# A nanobody against a STAS/SEC14 domain-containing protein

Target, a STAS/SEC14 domain-containing protein from Myxococcota: MVTVENREGRLIEVRQTGRVTVEELQASFPVFQRILSSKRERFVMATDWRGMRVLDSKTSEFLLGIMRDKNDRIERQVLVMDPSAVMGLQVHRLFKDAGGESRAVFESPDQARAWLDGVLTPLEMGSLRRFLTAGMAA

Starting nanobody: QVQLVESGGGLVQAGGSLRLSCAASRSIFSNNPTGWYRQAPGKQRELVADIGGGGSINYADSVKGRFTIARDNAKNTAYLQMNSLKPEDTAVYYCNALVQRGFAWWLWGQGTQVTVSS

Backbone model:
Amino acid sequence: MVTVENREGRLIEVRQTGRVTVEELQASFPVFQRILSSKRERFVMATDWRGMRVLDSKTSEFLLGIMRDKNDRIERQVLVMDPSAVMGLQVHRLFKDAGGESRAVFESPDQARAWLDGVLTPLEMGSLRRFLTAGMAA
Amino acid sequence: QVQLVESGGGLVQAGGSLRLSCAASRSIFSNNPTGWYRQAPGKQRELVADIGGGGSINYADSVKGRFTIARDNAKNTAYLQMNSLKPEDTAVYYCNALVQRGFAWWLWGQGTQVTVSS
Repeated sequence: MVTVENREGRLIEVRQTGRVTVEELQASFPVFQRILSSKRERFVMATDWRGMRVLDSKTSEFLLGIMRDKNDRIERQVLVMDPSAVMGLQVHRLFKDAGGESRAVFESPDQARAWLDGVLTPLEMGSLRRFLTAGMAA
Repeated sequence: QVQLVESGGGLVQAGGSLRLSCAASRSIFSNNPTGWYRQAPGKQRELVADIGGGGSINYADSVKGRFTIARDNAKNTAYLQMNSLKPEDTAVYYCNALVQRGFAWWLWGQGTQVTVSS
């Protein structure tokens, strides 16, 4: 399952769970594109992969293409995932191959919040905290 | 290579105080997130307090009003002042800090034991 939302300001909240497919990424892309087109400023992305299974190579390559195409629209991206050696390697490779700057992956929502401190407005930070807490309940 | 070393733990009676220190081998605390976590036997590691990248301070509800986080960038040291200690504060306490060279990752210390007796 893939969800993409812009609830506050420049913060994009992306949640991906289960076996994410190319079809699901394709279906969510118009929403993502509409959000990016709504403002001139670059966005900050919070991506929640807690509960996501490792991507197959086809899906990973598709996601990489999106990331490369949108690098200039993203100021900073944080990704939160469950502890996993295999997922960690996949994410590291994906971020390296995507290029761009200011991406990080953490296993703790608190670390993500601390890293985005000073980047997000108070309203955006409040939305981030709610987003990351909701992911724990799912 | 950077290392974090916690100190200041020990055995203390309920109602007592301890001050934990986290010394870094290099200057890493300035403008970087820094935090204290704890893990009690049989429980998951939990946040106690942190200082975010923008300088915002956050505390766990269970320690608000009793614990104070600080850092001294000139000494490359972070502190956790723990007052009014309770038996439920018994845990191994860990400091961490963000390190960034191209990409970012969290560096953890080895931990220091705090034991609060009734």

The site centered on a target helix carrying Asp110, Gln111, Arg113, Ala114 and Trp115, flanked by Phe106 on a strand and Asp117 in a loop. Numbering is sequential along each chain and follows no antibody scheme. Every swap was made in the binder, whose variable loops are called CDR1, CDR2 and CDR3. All structures and binding effects here came from computation, not experiment.

## Mutant 1

The swaps p.Gly53Gln + p.Gly54Asp replaced CDR2 glycines whose backbones hydrogen-bonded to those of target Ala114 and Asp117, respectively. The pair was predicted to be very harmful, and no reliable binding arrangement emerged. Side chains may have crowded this close approach, or the new aspartate may have repelled Asp117.

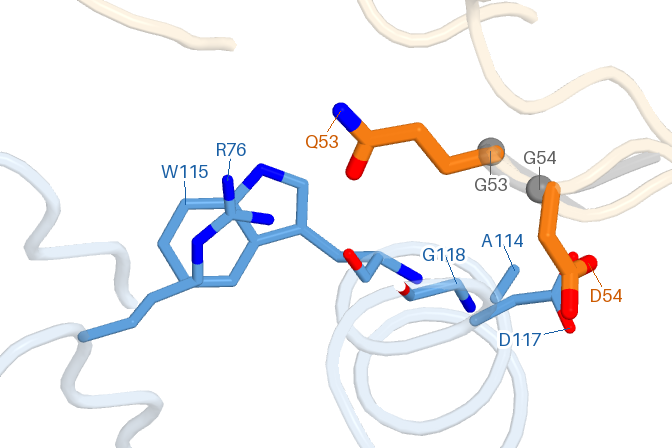
The swaps p.Gly53Gln + p.Gly54Asp overlaid on the earlier pose near target Ala114 and Asp117, with old side chains gray, new ones orange and target residues blue. These views use one predicted model apiece and draw its polar contacts as dashes; the discussion ignores those that don't recur across predictions.

## Mutant 2

In p.Gly54Gln + p.Gly55Leu + p.Asn58Asp, all in CDR2, the glycines had hydrogen-bonded to target Asp117 and the asparagine had rested against target Arg113. Binding was predicted to diminish sharply. The binder could not be placed with confidence, perhaps because the loop had little room for bulk beside Asp117. The starting design remained the running best.

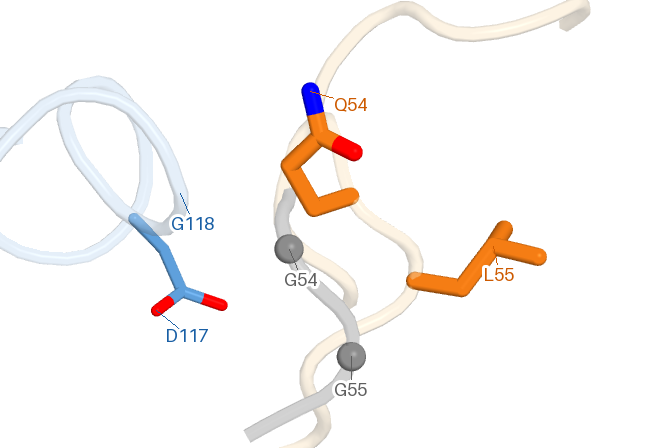
The swaps p.Gly54Gln + p.Gly55Leu beside target Asp117 and Gly118.

## Mutant 3

CDR3 received p.Gly102Gln + p.Ala104Leu + p.Trp106Phe. Binder Gly102 had lacked a steady partner, binder Ala104 had grazed target Ala104 and Trp115, and binder Trp106 had lain against target Phe106, Gln111 and Ala114. This set was expected to help, and it became the running best.

The leucine packed against target Ala104 and Trp115, the phenylalanine kept target Phe106 and Gln111 but lost Ala114, and the glutamine brushed target Lys96. Binder Phe103 also gained contact with target His92. Fuller hydrophobic packing by leucine was a plausible reason, although no swap was tested alone.

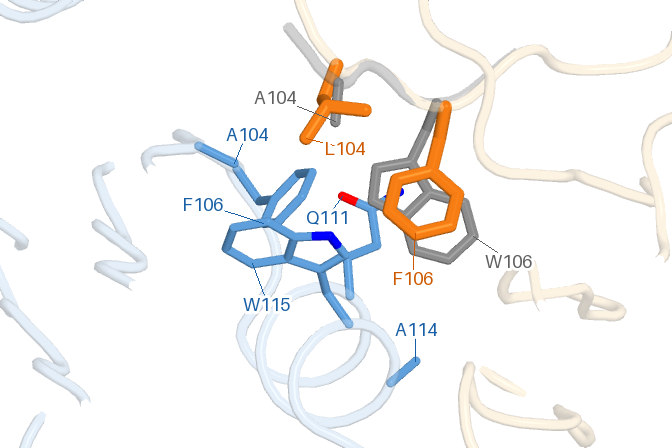
The swaps p.Ala104Leu + p.Trp106Phe with target Ala104, Phe106, Gln111, Ala114 and Trp115.

## Mutant 4

Next came p.Ile28Asp + p.Gly54Arg + p.Leu104Ala. The CDR1 isoleucine had made no lasting contact, the glycine had bonded to target Asp117, and the leucine had covered target Ala104 and Trp115. The combination was computed to be strongly unfavorable. It gave no trustworthy pose, possibly because the CDR2 bonds and CDR3 packing were disturbed together.

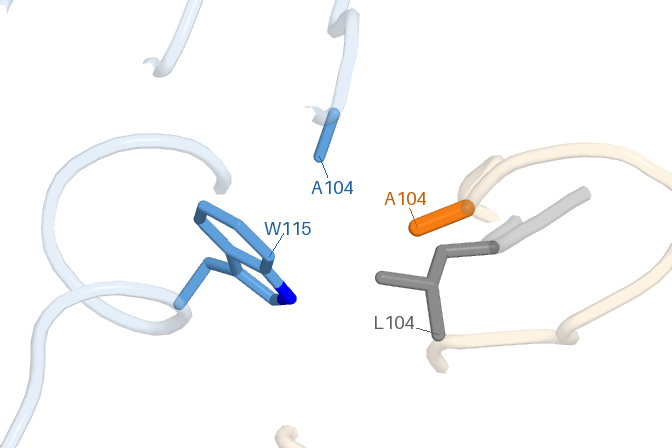
The swap p.Leu104Ala beside target Ala104 and Trp115.

## Mutant 5

The swaps p.Gly53Arg + p.Gly55Asn replaced glycines whose backbones bonded to target Ala114 and Asp117, respectively. They were predicted to destabilize the complex greatly.

Both bonds survived, and the arginine reached target Trp115. Binder Asn96, Gln100 and Leu104 even gained contacts with target Gln111, Trp115 and Phe106, respectively. However, the arginine lay close to target Arg76, and repulsion between their positive charges may have outweighed those gains.

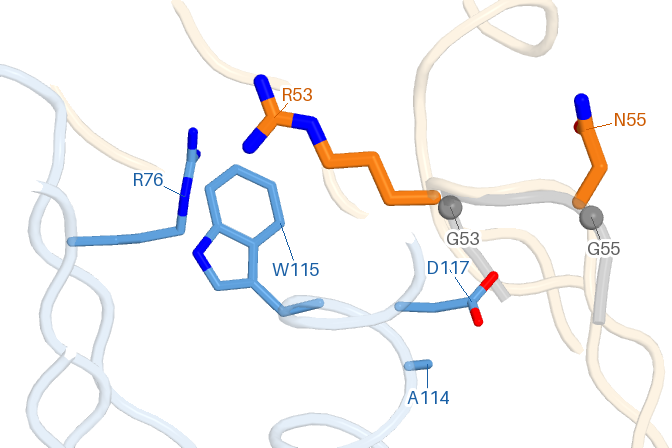
The swaps p.Gly53Arg + p.Gly55Asn with target Arg76, Ala114, Trp115 and Asp117.

## Mutant 6

With p.Phe103Tyr, a hydroxyl was added to the CDR3 ring that leaned on target His92. The swap was predicted to be harmless but offered no clear gain, so it was not kept. Tyrosine made the same contact, suggesting that either aromatic ring would serve.

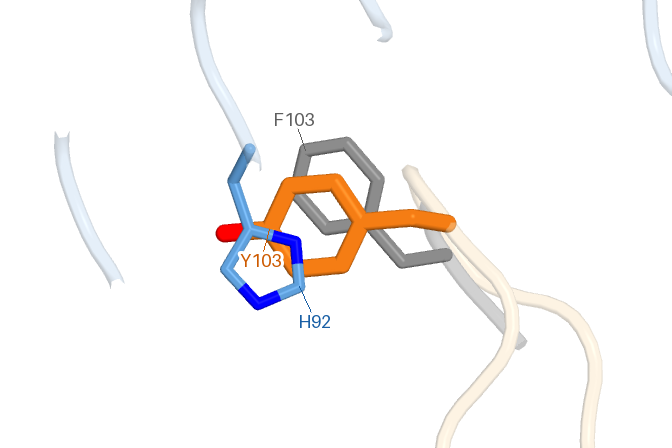
The swap p.Phe103Tyr next to target His92.

## Mutant 7

This mutant carried p.Pro33Phe + p.Gly53Glu + p.Gly55Arg. The CDR1 proline had sat against target Ala114, while the glycines had bonded to target Ala114 and Asp117. The swaps were expected to hurt badly, and no convincing complex was found. Alanine's small side chain lets a partner come close, so larger residues facing it may not have fitted.

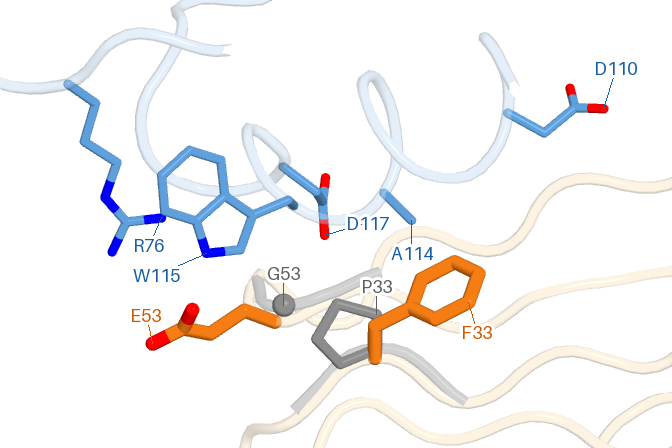
The swaps p.Pro33Phe + p.Gly53Glu overlaid on the earlier pose near target Arg76, Ala114 and Asp117.

## Mutant 8

The swap p.Ser56Gly removed a CDR2 serine that bonded to target Asp117 through both backbone and side chain. Its computed effect was about neutral, and the running best kept serine. Glycine preserved the backbone bond, so the hydroxyl probably added little, as is common where water competes for a hydrogen bond.

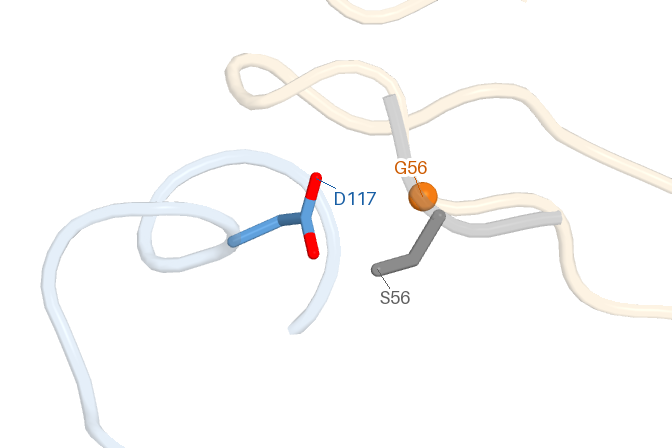
The swap p.Ser56Gly beside target Asp117.

## Mutant 9

In p.Gly52Arg + p.Asn96Phe, the CDR2 glycine had only skimmed target Ala114 and Asp117, and the CDR3 asparagine had lightly touched target Gln111. Together the swaps were predicted to be severely harmful. The binder's placement became uncertain, which hinted that light contact did not mean spare room for a large side chain.

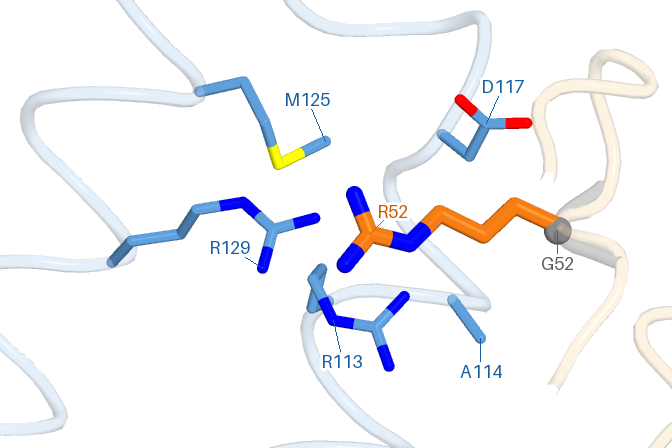
The swap p.Gly52Arg overlaid on the earlier pose near target Arg113, Ala114, Asp117 and Arg129.

## Mutant 10

The pair p.Asp50Trp + p.Leu98Glu replaced a CDR2 aspartate salt-bridged to target Arg113 and a CDR3 leucine nestled against target Phe106 and Trp115. It was computed to be highly unfavorable, with no dependable pose. Losing a charge pair and putting a carboxylate on a hydrophobic patch could both have contributed.

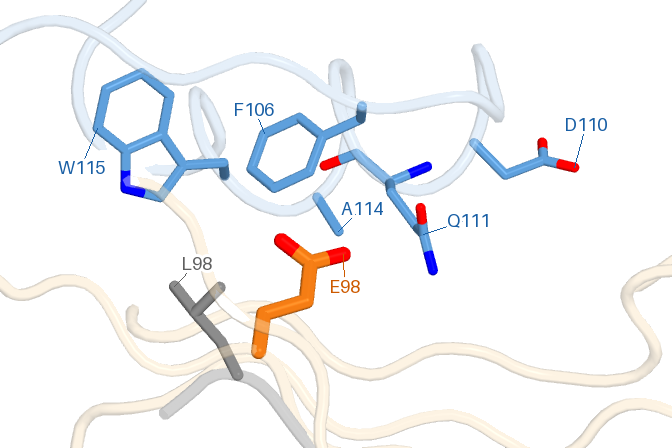
The swap p.Leu98Glu overlaid on the earlier pose near target Phe106 and Trp115.

## Mutant 11

Here the swaps were p.Gly54Arg + p.Gln100Gly + p.Leu104Ala. The glycine had bonded to target Asp117, the CDR3 glutamine had grazed target Glu101, and the leucine had packed against target Ala104 and Trp115. The mutant was predicted to diminish binding.

The arginine lay against target Asp117 and Gly118 and kept a hydrogen bond to Asp117, but the backbone-to-backbone bond was lost. Binder Gly53 gained a bond to Asp117, the new glycine had no steady partner, and the alanine only brushed target Ala104, Val105 and Phe106. Altered backbone pairing and thinner packing were the likely costs.

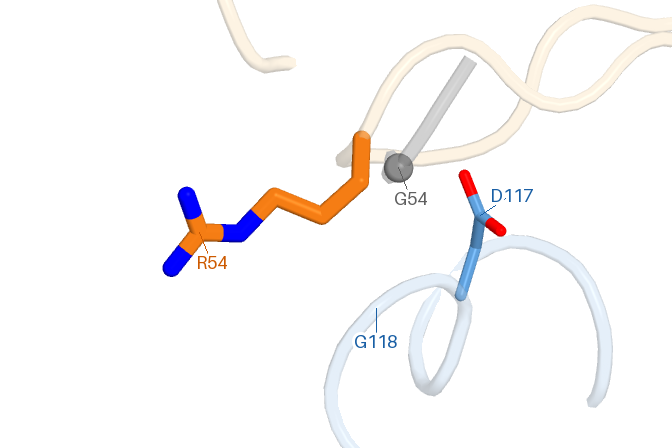
The swap p.Gly54Arg with target Asp117 and Gly118.

## Mutant 12

The swaps p.Gly54Arg + p.Gln100Pro again changed the glycine bonded to target Asp117 and the glutamine near target Glu101. They were expected to hurt greatly, and no pose could be trusted. Retaining binder Leu104 was thus no protection here; arginine may have disturbed CDR2 while proline constrained the CDR3 backbone.

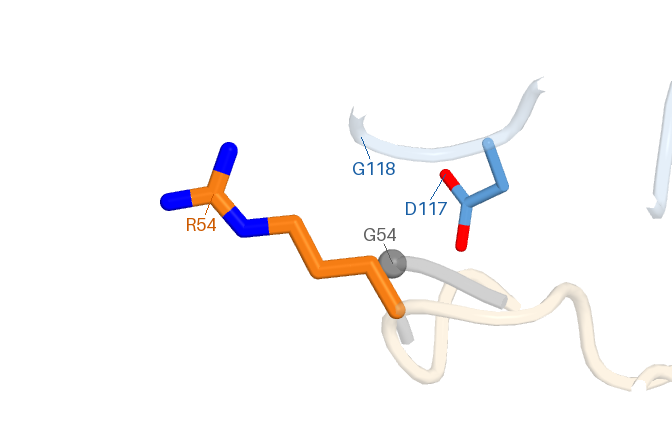
The swap p.Gly54Arg beside target Asp117 and Gly118.

## Mutant 13

On its own, p.Asp50Phe replaced the salt-bridge partner of target Arg113. It was predicted to destabilize the complex severely, leaving no credible binding arrangement. This isolated binder position 50 as sensitive, although the cause could have been lost charge, added bulk or both.

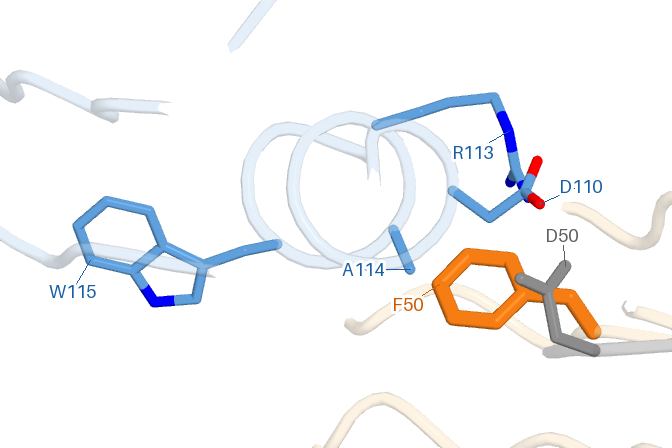
The swap p.Asp50Phe overlaid on the earlier pose near target Asp110, Arg113 and Ala114.

## Mutant 14

The swap p.Trp105Phe shrank a CDR3 aromatic residue that had no steady contact with the target. It was predicted to boost binding and was carried into the running best. Phenylalanine made no steady contact either, so the contacts did not explain the gain.

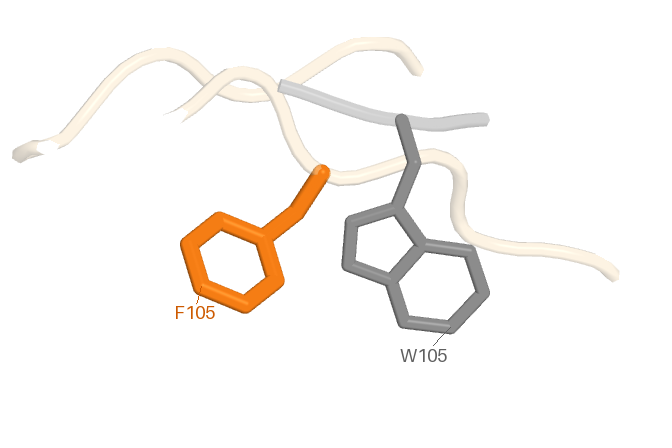
The swap p.Trp105Phe, with no target residue near enough to draw.

## Mutant 15

The set p.Pro33Tyr + p.Gly54His + p.Phe106Thr spanned all three loops. In the running best, the proline touched target Ala114 and Trp115, the glycine bonded to target Asp117, and binder Phe106 met target Phe106 and Gln111. The result was computed to be very unfavorable. No reliable complex emerged, perhaps through crowding near the helix combined with lost aromatic packing.

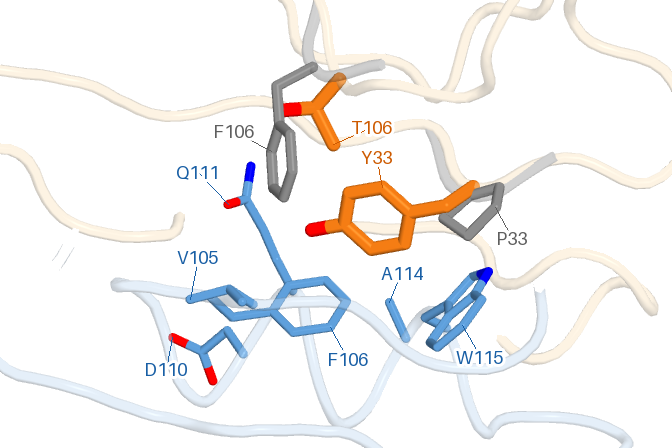
The swaps p.Pro33Tyr + p.Phe106Thr overlaid on the earlier pose near target Phe106, Gln111, Ala114 and Trp115.

## Mutant 16

In p.Gly55Ala + p.Arg101Gly, the CDR2 glycine had bonded through its backbone to target Asp117, while the CDR3 arginine had no lasting partner. The pair was predicted to be helpful and became the running best.

Alanine kept the bond, and the new glycine made no steady contact, so the contacts offered no explanation. Alanine might have steadied CDR2, or glycine relaxed CDR3, but neither could be credited alone.

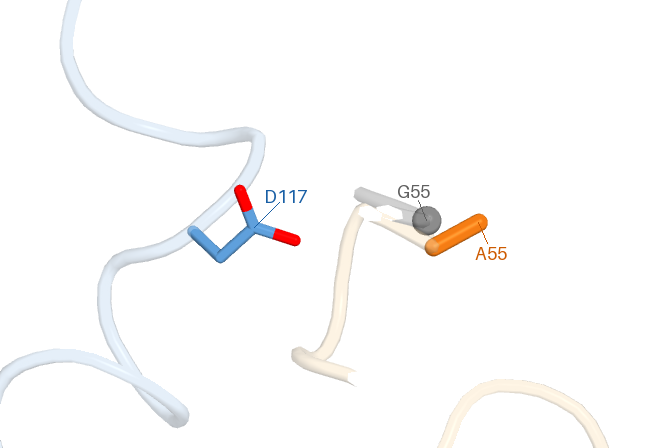
The swap p.Gly55Ala beside target Asp117.

## The overall best design

Mutant 16 was the overall best and was predicted to bind far better than the start. It carried p.Gly55Ala + p.Arg101Gly + p.Gly102Gln + p.Ala104Leu + p.Trp105Phe + p.Trp106Phe, and its interface was modelled with confidence.

Final sequence: QVQLVESGGGLVQAGGSLRLSCAASRSIFSNNPTGWYRQAPGKQRELVADIGGGASINYADSVKGRFTIARDNAKNTAYLQMNSLKPEDTAVYYCNALVQGQFLFFLWGQGTQVTVSS

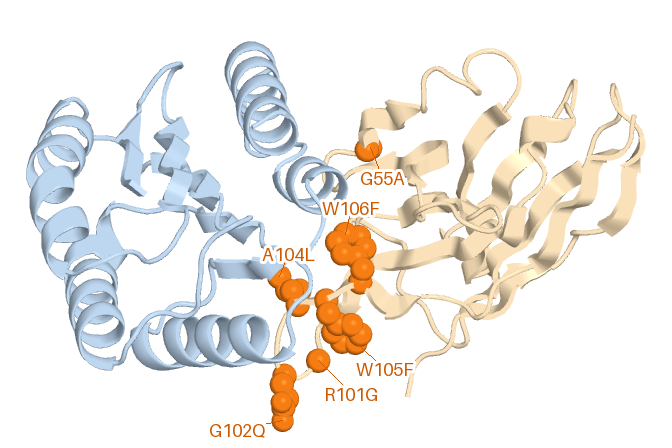
The whole final complex, with the target pale blue, the binder pale orange and side chains that differ from the start as orange spheres.

## What this target wants from a binder

The predictions favored a compact, polar CDR2. Binder Asp50 supplied a negative charge for target Arg113, while binder Asn58 lay against that arginine and, in the final design, hydrogen-bonded to target Arg129. Backbone bonds to target Ala114 and Asp117 were best served by small binder residues: glycine at 53 and 54, alanine at 55 (tested together with Gly101), and serine or glycine at 56.

Elsewhere they favored hydrophobic side chains. Binder Leu98 and Leu104 met target Trp115, binder Phe106 met target Phe106 and Gln111, and phenylalanine or tyrosine at binder position 103 met target His92. Binder Pro33 and framework Leu47 completed the surface against target Ala114 and Asp110, respectively. Away from direct contact, phenylalanine was preferred to tryptophan at binder position 105.

The predictions argued most directly against an aromatic replacement for binder Asp50. On the evidence of combined swaps only, they also disfavored bulky or charged residues at binder positions 52 to 55, a positive charge near target Arg76, large rings at binder position 33, and shrinking or charging the hydrophobic residues that CDR3 laid against the target.